Scientist: The target is an archaeal HPt domain-containing protein.

Target sequence: MSDEFIKVSTQEINEEIALIKKILESCNTDSDISKNSQDIEGHIHKIKGLAPMMGKPGIGEIAALNDTLLNHIMEGQNMEGILTILTESTVFMTNSMNGHEQNTNELKQKMETNYSKYLD

Starting minibinder sequence: DIIEELLELFLYAAEVQGIEFKYVDYDKFADELREAVEGKDLTKEQSYREFFKQFDKFFYIAWKKQ

This is the structural model for those sequences.
């Protein structure tokens, strides 16, 4: 895998994270997530696909869980606390992309505990 | 050849993601990738970004079929 591919892939993931952060900055409630769920899911799905290729499987795992929740939201489900969860997820991804090791299991378990009905 | 590199990247990405080959039409991906990149005077960066777009589309379809 070439250095140029790695550089472009890193730029792509960081761009998608930034777009999610921008949307979340405009959200004040969990229902605001529902209004924006399709846009957020599109960005999350790109991150889910790219992160494992970049040696960031923890980002991939968090993105996959986020994607599953967002798909249920787009189907009409309500998820209390989802704004906080997505905010924490983007902080996790940002820190991980900056080389800061994050505890993937802690955030993963929080989502599994809060939303177990939707995560299987 | 950039097209050959991108097709090898697709096979690697599908393997890493655990996507079963029966859910992915490689020949269709290859045809659509060539149409998006070949003969377009794209830079390497532009070709990689087109690959990400095409891969995301096919990965999303394959994921939904599971």
């Amino acid at each position: 895998m070439s250095d140029e591919f790695i550089k472009v892939s890193t730029q792509e993931i960081n761009e998608e994270i930034a777009l999610i952060k921008k949307i979340l900055e405009s959200c004040n409630t969990d229902s605001d997530i529902s209004k924006n769920s399709q846009d957020i899911e599109g960005h999350i799905h790109k991150i889910k696909g790219l992160a494992p290729m970049m040696g960031k499987p923890g980002i991939g795992e968090i993105a996959a869980l986020n994607d599953t929740l967002l798909n249920h939201i787009m189907e009409g489900q309500n998820m209390e606390g989802i704004l906080t969860i997505l905010t924490e997820s983007t902080v996790f991804m940002t820190n991980s992309m900056n080389g800061h090791e994050q505890n993937t299991n802690e955030l993963k378990q929080k989502m599994e505990t809060n939303y177990s009905k939707y995560l299987d | 050849d950039i097209i050959e590199e991108l097709l090898e990247l697709f096979l690697y990405a599908a393997e890493v993601q655990g996507i079963e080959f029966k859910y992915v039409d490689y020949d269709k991906f290859a045809d659509e990738l060539r149409e998006a990149v070949e003969g377009k005077d794209l830079t390497k960066e532009q070709s990689y970004r087109e690959f990400f777009k095409q891969f995301d589309k096919f990965f999303y379809i394959a994921w939904k079929k599971q």

Colleague: Nothing here is measured; every structure and every effect on binding is a model's prediction.

Scientist: For the first round, determine whether the binder's Gln17Asn variant retains, exceeds or falls short of the starting design's binding.

Colleague: It is predicted to exceed it. In the binder's first helix, Gln17 hydrogen-bonds to the backbone of target Lys48 and Gly49 and rests against Pro52. Asn17 bonds only to Gly49 and nestles against it, while binder Tyr12 and Val16 gain contact with target Met53. The shorter amide may let the helix settle closer. This variant becomes the parent, the design that further substitutions build on.

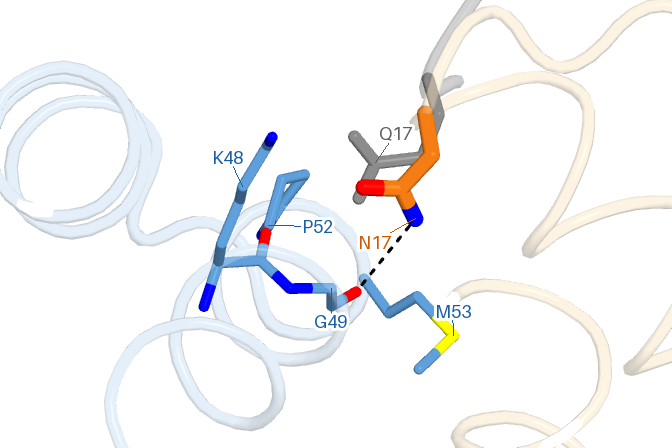
Gln17Asn near target Lys48, Gly49, Pro52 and Met53, with the old side chain gray, the new one orange and target residues blue. Only one of the repeated predictions is pictured each time, with dashes for its possible hydrogen bonds; only those that persist from model to model count as bonds in the text.

Scientist: Does the Ala13Arg variant bind the target more tightly than the parent?

Colleague: No; predicted binding is far weaker. Binder Ala13 sits against target Met53, and with arginine there is no reliable placement of the binder to inspect. A long, charged side chain probably fits poorly against that hydrophobic spot. The parent stays.

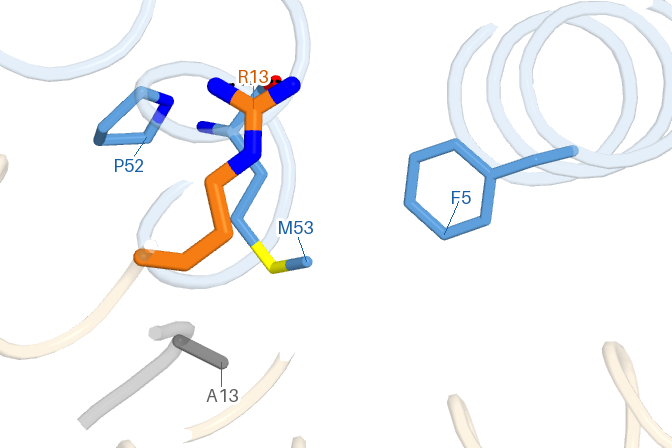
Ala13Arg with target Phe5, Pro52 and Met53.

Scientist: In what direction, if any, would Phe52Leu move binding?

Colleague: Upward, by prediction. Phe52, in the binder's third helix, lies against target Phe5, Val8, Ser9, Glu12 and Leu50. Leucine keeps Phe5, Glu12 and Leu50. Binder Phe51 now reaches target Phe5, while binder Leu9 leaves target Met1. A smaller hydrophobic side chain may let its neighbors repack in this setting. Leu52 is carried forward.

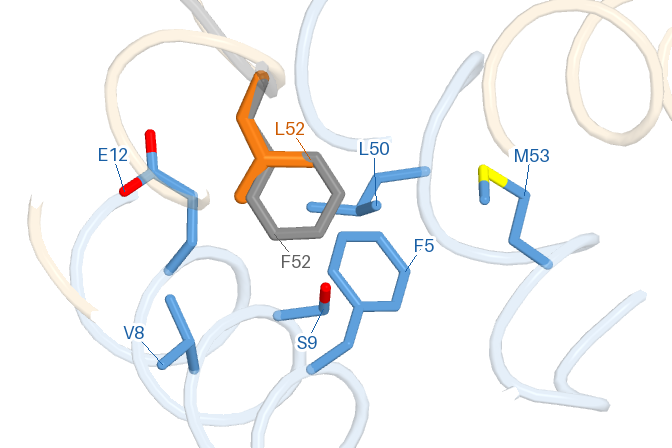
Phe52Leu among target Phe5, Val8, Ser9, Glu12 and Leu50.

Scientist: What's Tyr48Ser likely to do to binding?

Colleague: Diminish it greatly, the model predicts. Binder Tyr48 hydrogen-bonds to target Ser2 and covers Glu4, Phe5 and Val8. The serine variant has no dependable bound structure. Serine retains a hydroxyl, but presumably lacks both the reach for that bond and the ring's packing surface. Tyr48 stays.

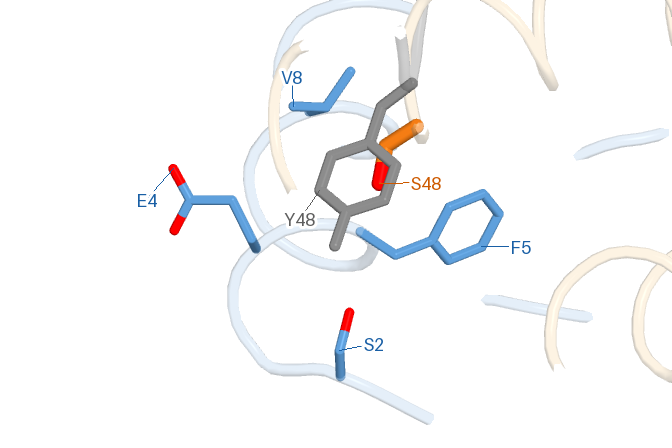
Tyr48Ser beside target Ser2, Glu4, Phe5 and Val8.

Scientist: Does Tyr60Ile retain, exceed or fall short of the parent's binding?

Colleague: It falls far short in the prediction. In the parent, Tyr60 hydrogen-bonds to target Glu41 and leans on both Glu41 and His45. Isoleucine touches only His45, and binder Asp56 loses its hydrogen bond to that histidine. A branched hydrocarbon offers the glutamate no partner, so the lost polar contacts plausibly explain the drop. The substitution is set aside.

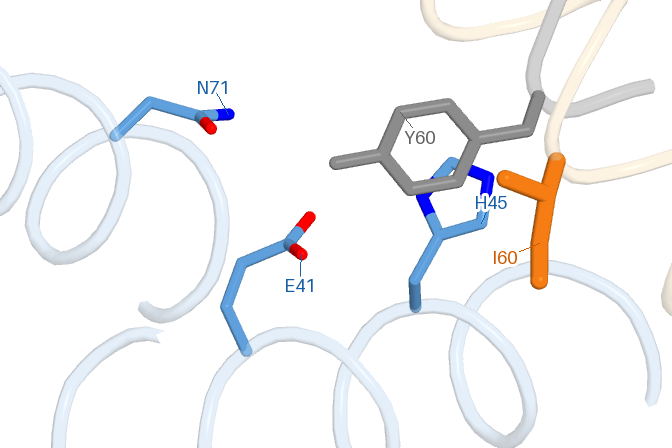
Tyr60Ile with target Glu41, His45 and Asn71.

Scientist: Does the Leu52Lys variant bind more tightly than the parent?

Colleague: No; computed binding is much weaker. Binder Leu52 meets target Phe5, Glu12 and Leu50, whereas the lysine variant cannot be positioned with confidence. Lysine could in principle pair with the glutamate, but burying its charge beside two hydrophobic residues probably costs more. Leucine remains.

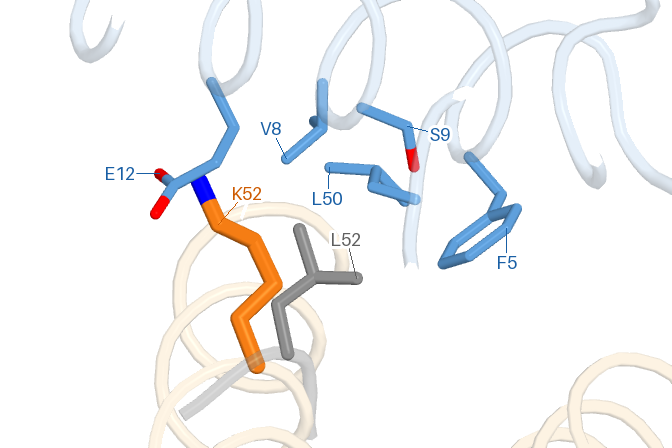
Leu52Lys overlaid on the parent's pose, with target Phe5, Val8, Ser9, Glu12 and Leu50.

Scientist: Which way, if at all, would Asp56Met move binding?

Colleague: Sharply downward, as modelled. Binder Asp56 hydrogen-bonds to target His45 and lies against Lys46, a favorable setting for a negative charge. The variant's arrangement is uncertain, but methionine removes the charge and accepts hydrogen bonds poorly, which may account for the loss. The parent keeps Asp56.

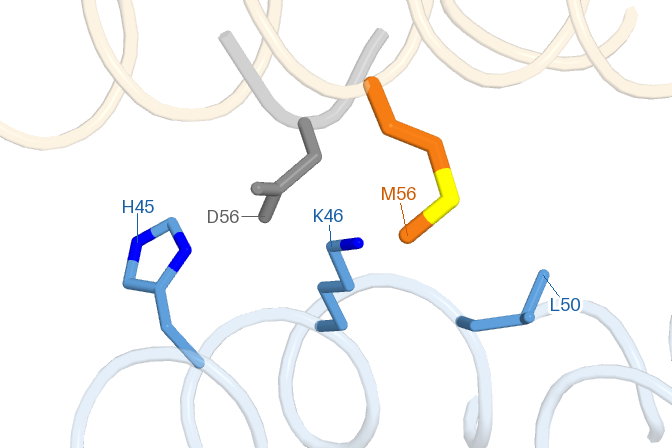
Asp56Met overlaid on the parent's pose, with target His45, Lys46 and Leu50.

Scientist: What's Lys44Asn likely to do?

Colleague: It is expected to diminish binding severely. Binder Lys44 only grazes target Glu4, and the variant yields no trustworthy complex. Losing a positive charge near that glutamate may matter, but so faint a contact doesn't explain so large an effect. Lys44 is kept.

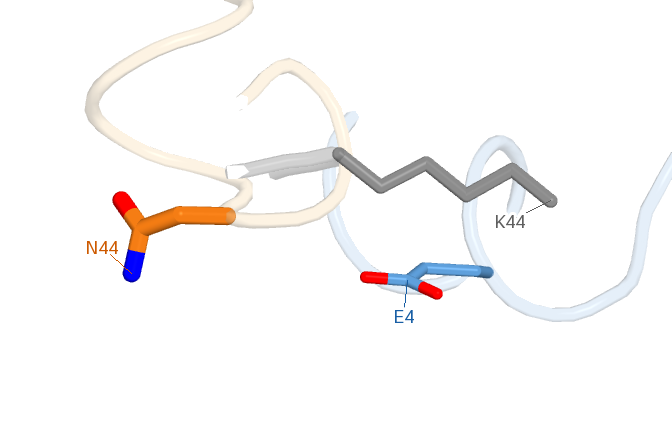
Lys44Asn overlaid on the parent's pose, beside target Glu4.

Scientist: In this round, determine whether Tyr60Arg retains, exceeds or falls short of the parent's binding.

Colleague: It exceeds it by a large predicted margin. Arginine replaces tyrosine's hydrogen bond to target Glu41 with a salt bridge and still rests on His45. Binder Leu9 gains target Met1 and Met53, and binder Phe55 gains target Leu50, although binder Arg49 loses a hydrogen bond to target Gln11.

Isoleucine, tyrosine and arginine all touch target His45, so their ranking seems to follow what they offer Glu41: nothing, a hydrogen bond or an opposite charge. The Arg60 variant is the new parent.

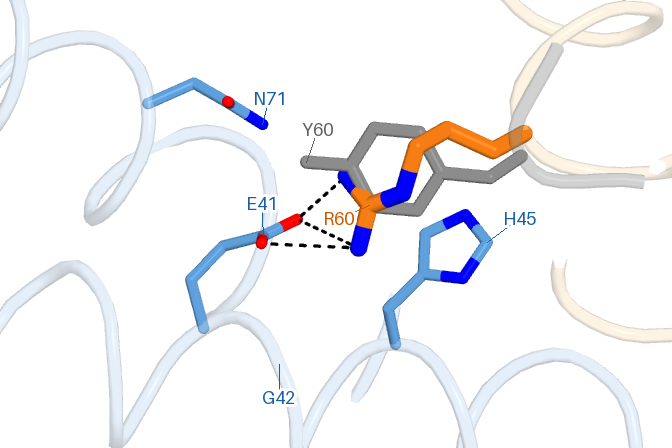
Tyr60Arg with target Glu41, Gly42, His45 and Asn71.

Scientist: Does the reverse substitution Leu52Phe make this parent bind more tightly?

Colleague: No, predicted binding is essentially unchanged. Phenylalanine regains target Val8 and Ser9 while keeping Phe5, Glu12 and Leu50, so touching more residues need not help. Leucine's earlier advantage doesn't reappear in this background, and the contacts don't say why. Either hydrophobic residue seems acceptable, unlike lysine. The parent retains Leu52.

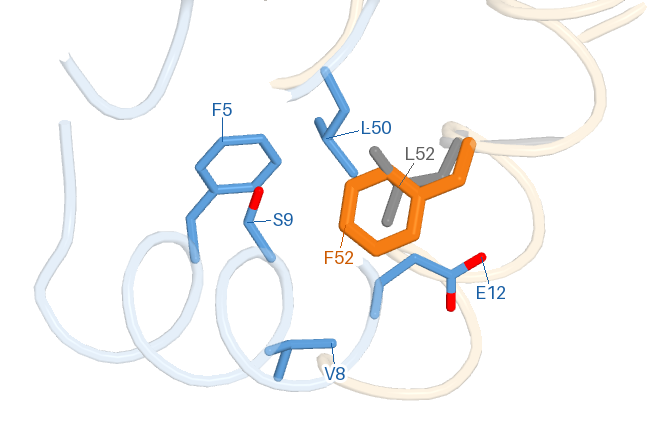
Leu52Phe among target Phe5, Val8, Ser9, Glu12 and Leu50.

Scientist: In what direction, if any, would Leu9Ala move binding?

Colleague: It stays about level in the model. Binder Leu9 spans target Met1, Phe5 and Met53; alanine reaches only Phe5. Binder Leu52 also loses target Phe5, and binder Phe55 loses target Met53. In exchange, binder Glu5 bonds to the backbone of target Ser2, and binder Leu6 and Asn17 meet target Phe5 and Pro52, respectively. These shifts may cancel out. The parent is unchanged.

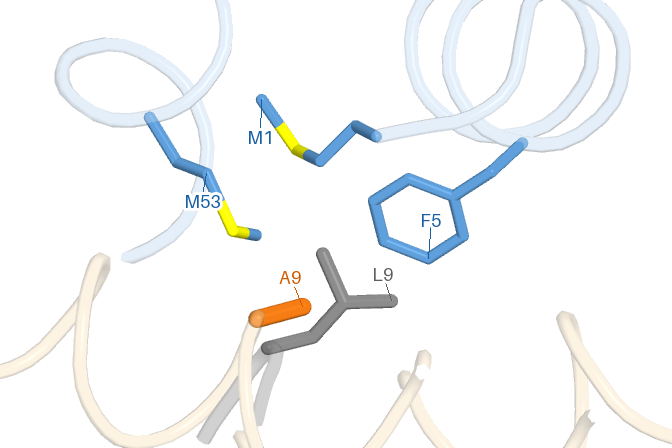
Leu9Ala beside target Met1, Phe5 and Met53.

Scientist: What's Ala13Gly likely to do to binding?

Colleague: Next to nothing, by prediction. Alanine's contact with target Met53 dwindles to a light touch, and binder Phe55 loses target Leu50. Taken with the arginine result, this suggests that the methyl group is dispensable, while bulk or charge is troublesome. Ala13 stays.

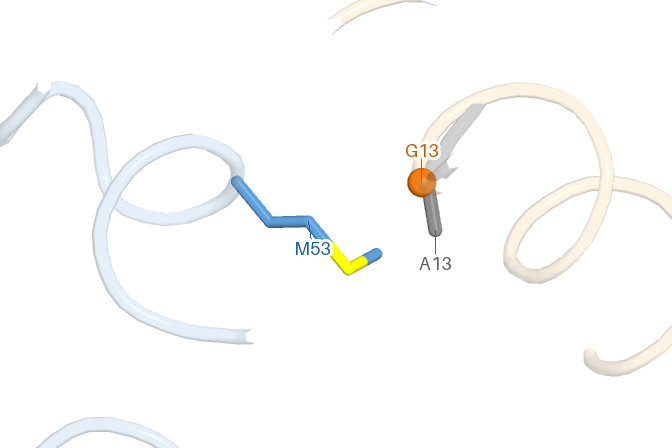
Ala13Gly next to target Met53.

Scientist: Does Phe59Leu retain, exceed or fall short of the parent's binding?

Colleague: It is predicted to retain it. In this parent Phe59 merely brushes target His45, while leucine settles against target Gly49. Binder Arg49 recovers its bond to target Gln11, but binder Leu9 and Tyr12 lose target Met53, and Tyr12 also loses target Met1. The ring appears replaceable, though with no net gain the substitution isn't adopted.

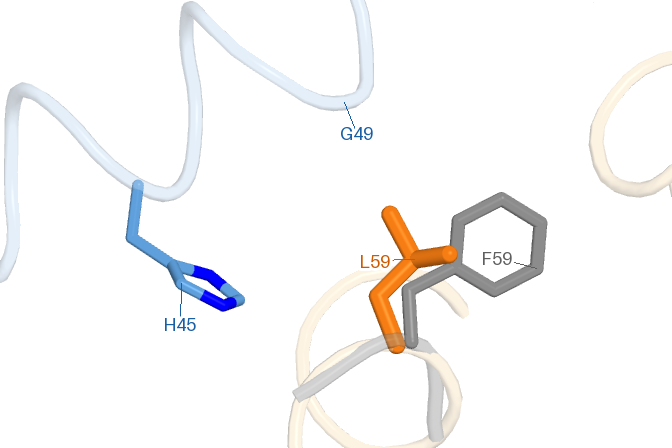
Phe59Leu near target His45 and Gly49.

Scientist: Does the Glu5Leu variant hold the target more tightly than the parent?

Colleague: No; modelled binding is weaker. Binder Glu5 hydrogen-bonds to target Ser2, whereas leucine finds no lasting partner. Binder Arg49 gains a bond to target Gln11, apparently too little to compensate. This position seems better served by a hydrogen-bond acceptor, and Glu5 remains.

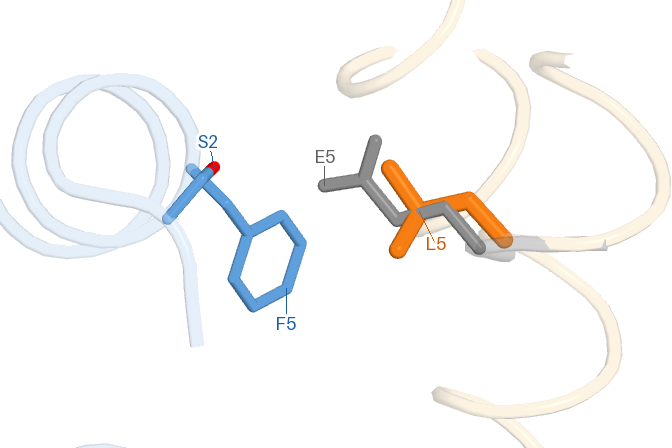
Glu5Leu with target Ser2 and Phe5.

Scientist: Which way, if any, would Glu45Lys move binding?

Colleague: Far downward, according to the prediction. Binder Glu45 lies against target Val8, and the variant has no convincing bound arrangement. That contact alone doesn't explain the result. Reversing the charge could create repulsion with the binder's own Lys44 and Arg49, but that is conjecture. The parent keeps Glu45.

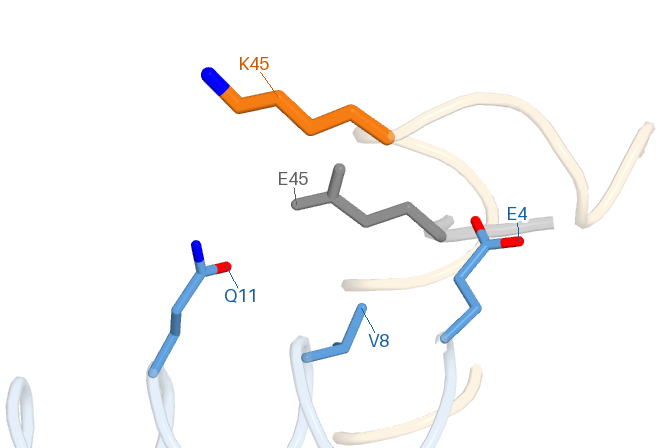
Glu45Lys overlaid on the parent's pose, with target Glu4, Val8 and Gln11.

Scientist: What's Val16Leu likely to do to binding?

Colleague: Likely nothing; computed binding is about the same. Both side chains rest on target Pro52 and Met53, and binder Phe55 loses its contact with that methionine. Valine apparently covers this hydrophobic patch well enough already, and it stays.

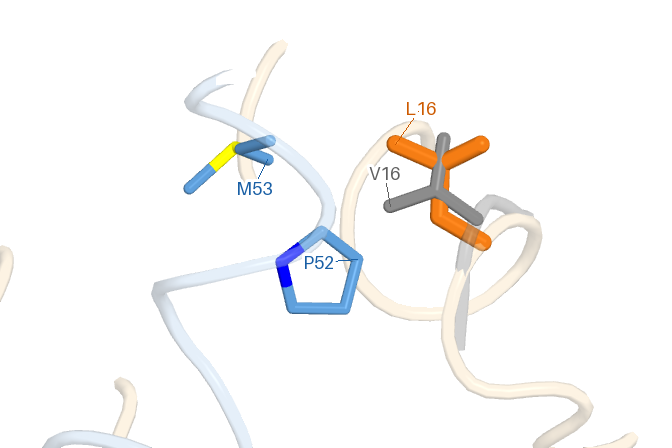
Val16Leu beside target Pro52 and Met53.

Scientist: Which design comes out best overall?

Colleague: The one carrying Gln17Asn+Phe52Leu+Tyr60Arg. It is predicted to bind far better than the starting design, and its interface is modelled with confidence.

Final sequence: DIIEELLELFLYAAEVNGIEFKYVDYDKFADELREAVEGKDLTKEQSYREFLKQFDKFFRIAWKKQ

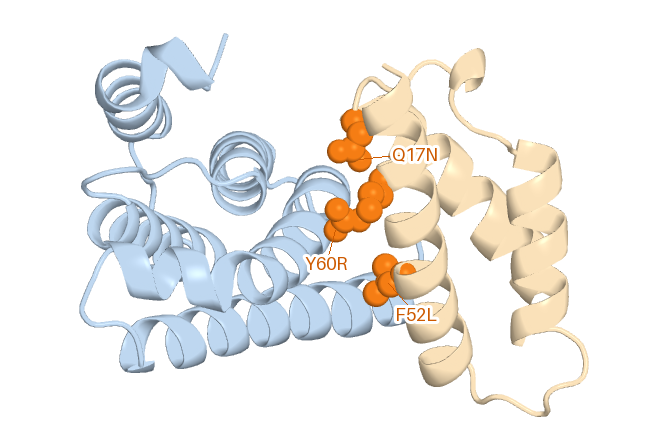
The whole final complex, with the target pale blue, the binder pale orange and the Gln17Asn+Phe52Leu+Tyr60Arg side chains as orange spheres.

Scientist: So what does this target want from a binder?

Colleague: The predictions favor a hydrophobic center flanked by matched polar groups, mostly on the binder's third helix. In the center, they favor tyrosine at binder position 48, covering target Phe5 and Val8 while bonding to Ser2, and leucine or phenylalanine at binder position 52, against target Phe5 and Leu50.

On one flank, they favor binder Asp56 at target His45 and binder Arg60 paired with target Glu41. On the other, they favor keeping binder Lys44 and Glu45, for less obvious reasons. Binder Arg49 forms salt bridges with target Glu12 and Glu15, though no substitution tests their worth.

On the first helix, they favor binder Glu5 bonding to target Ser2, binder Asn17 bonding to the backbone of target Gly49, and a small residue at binder position 13 facing target Met53. Binder positions 9, 16 and 59 tolerate the nonpolar replacements tried.

Within the binder, the predictions argue against a long, charged side chain at 13 or 52, shrinking 48 to serine, removing the charge at 44 or reversing it at 45, and replacing the polar groups at 5, 56 or 60 with hydrophobic ones.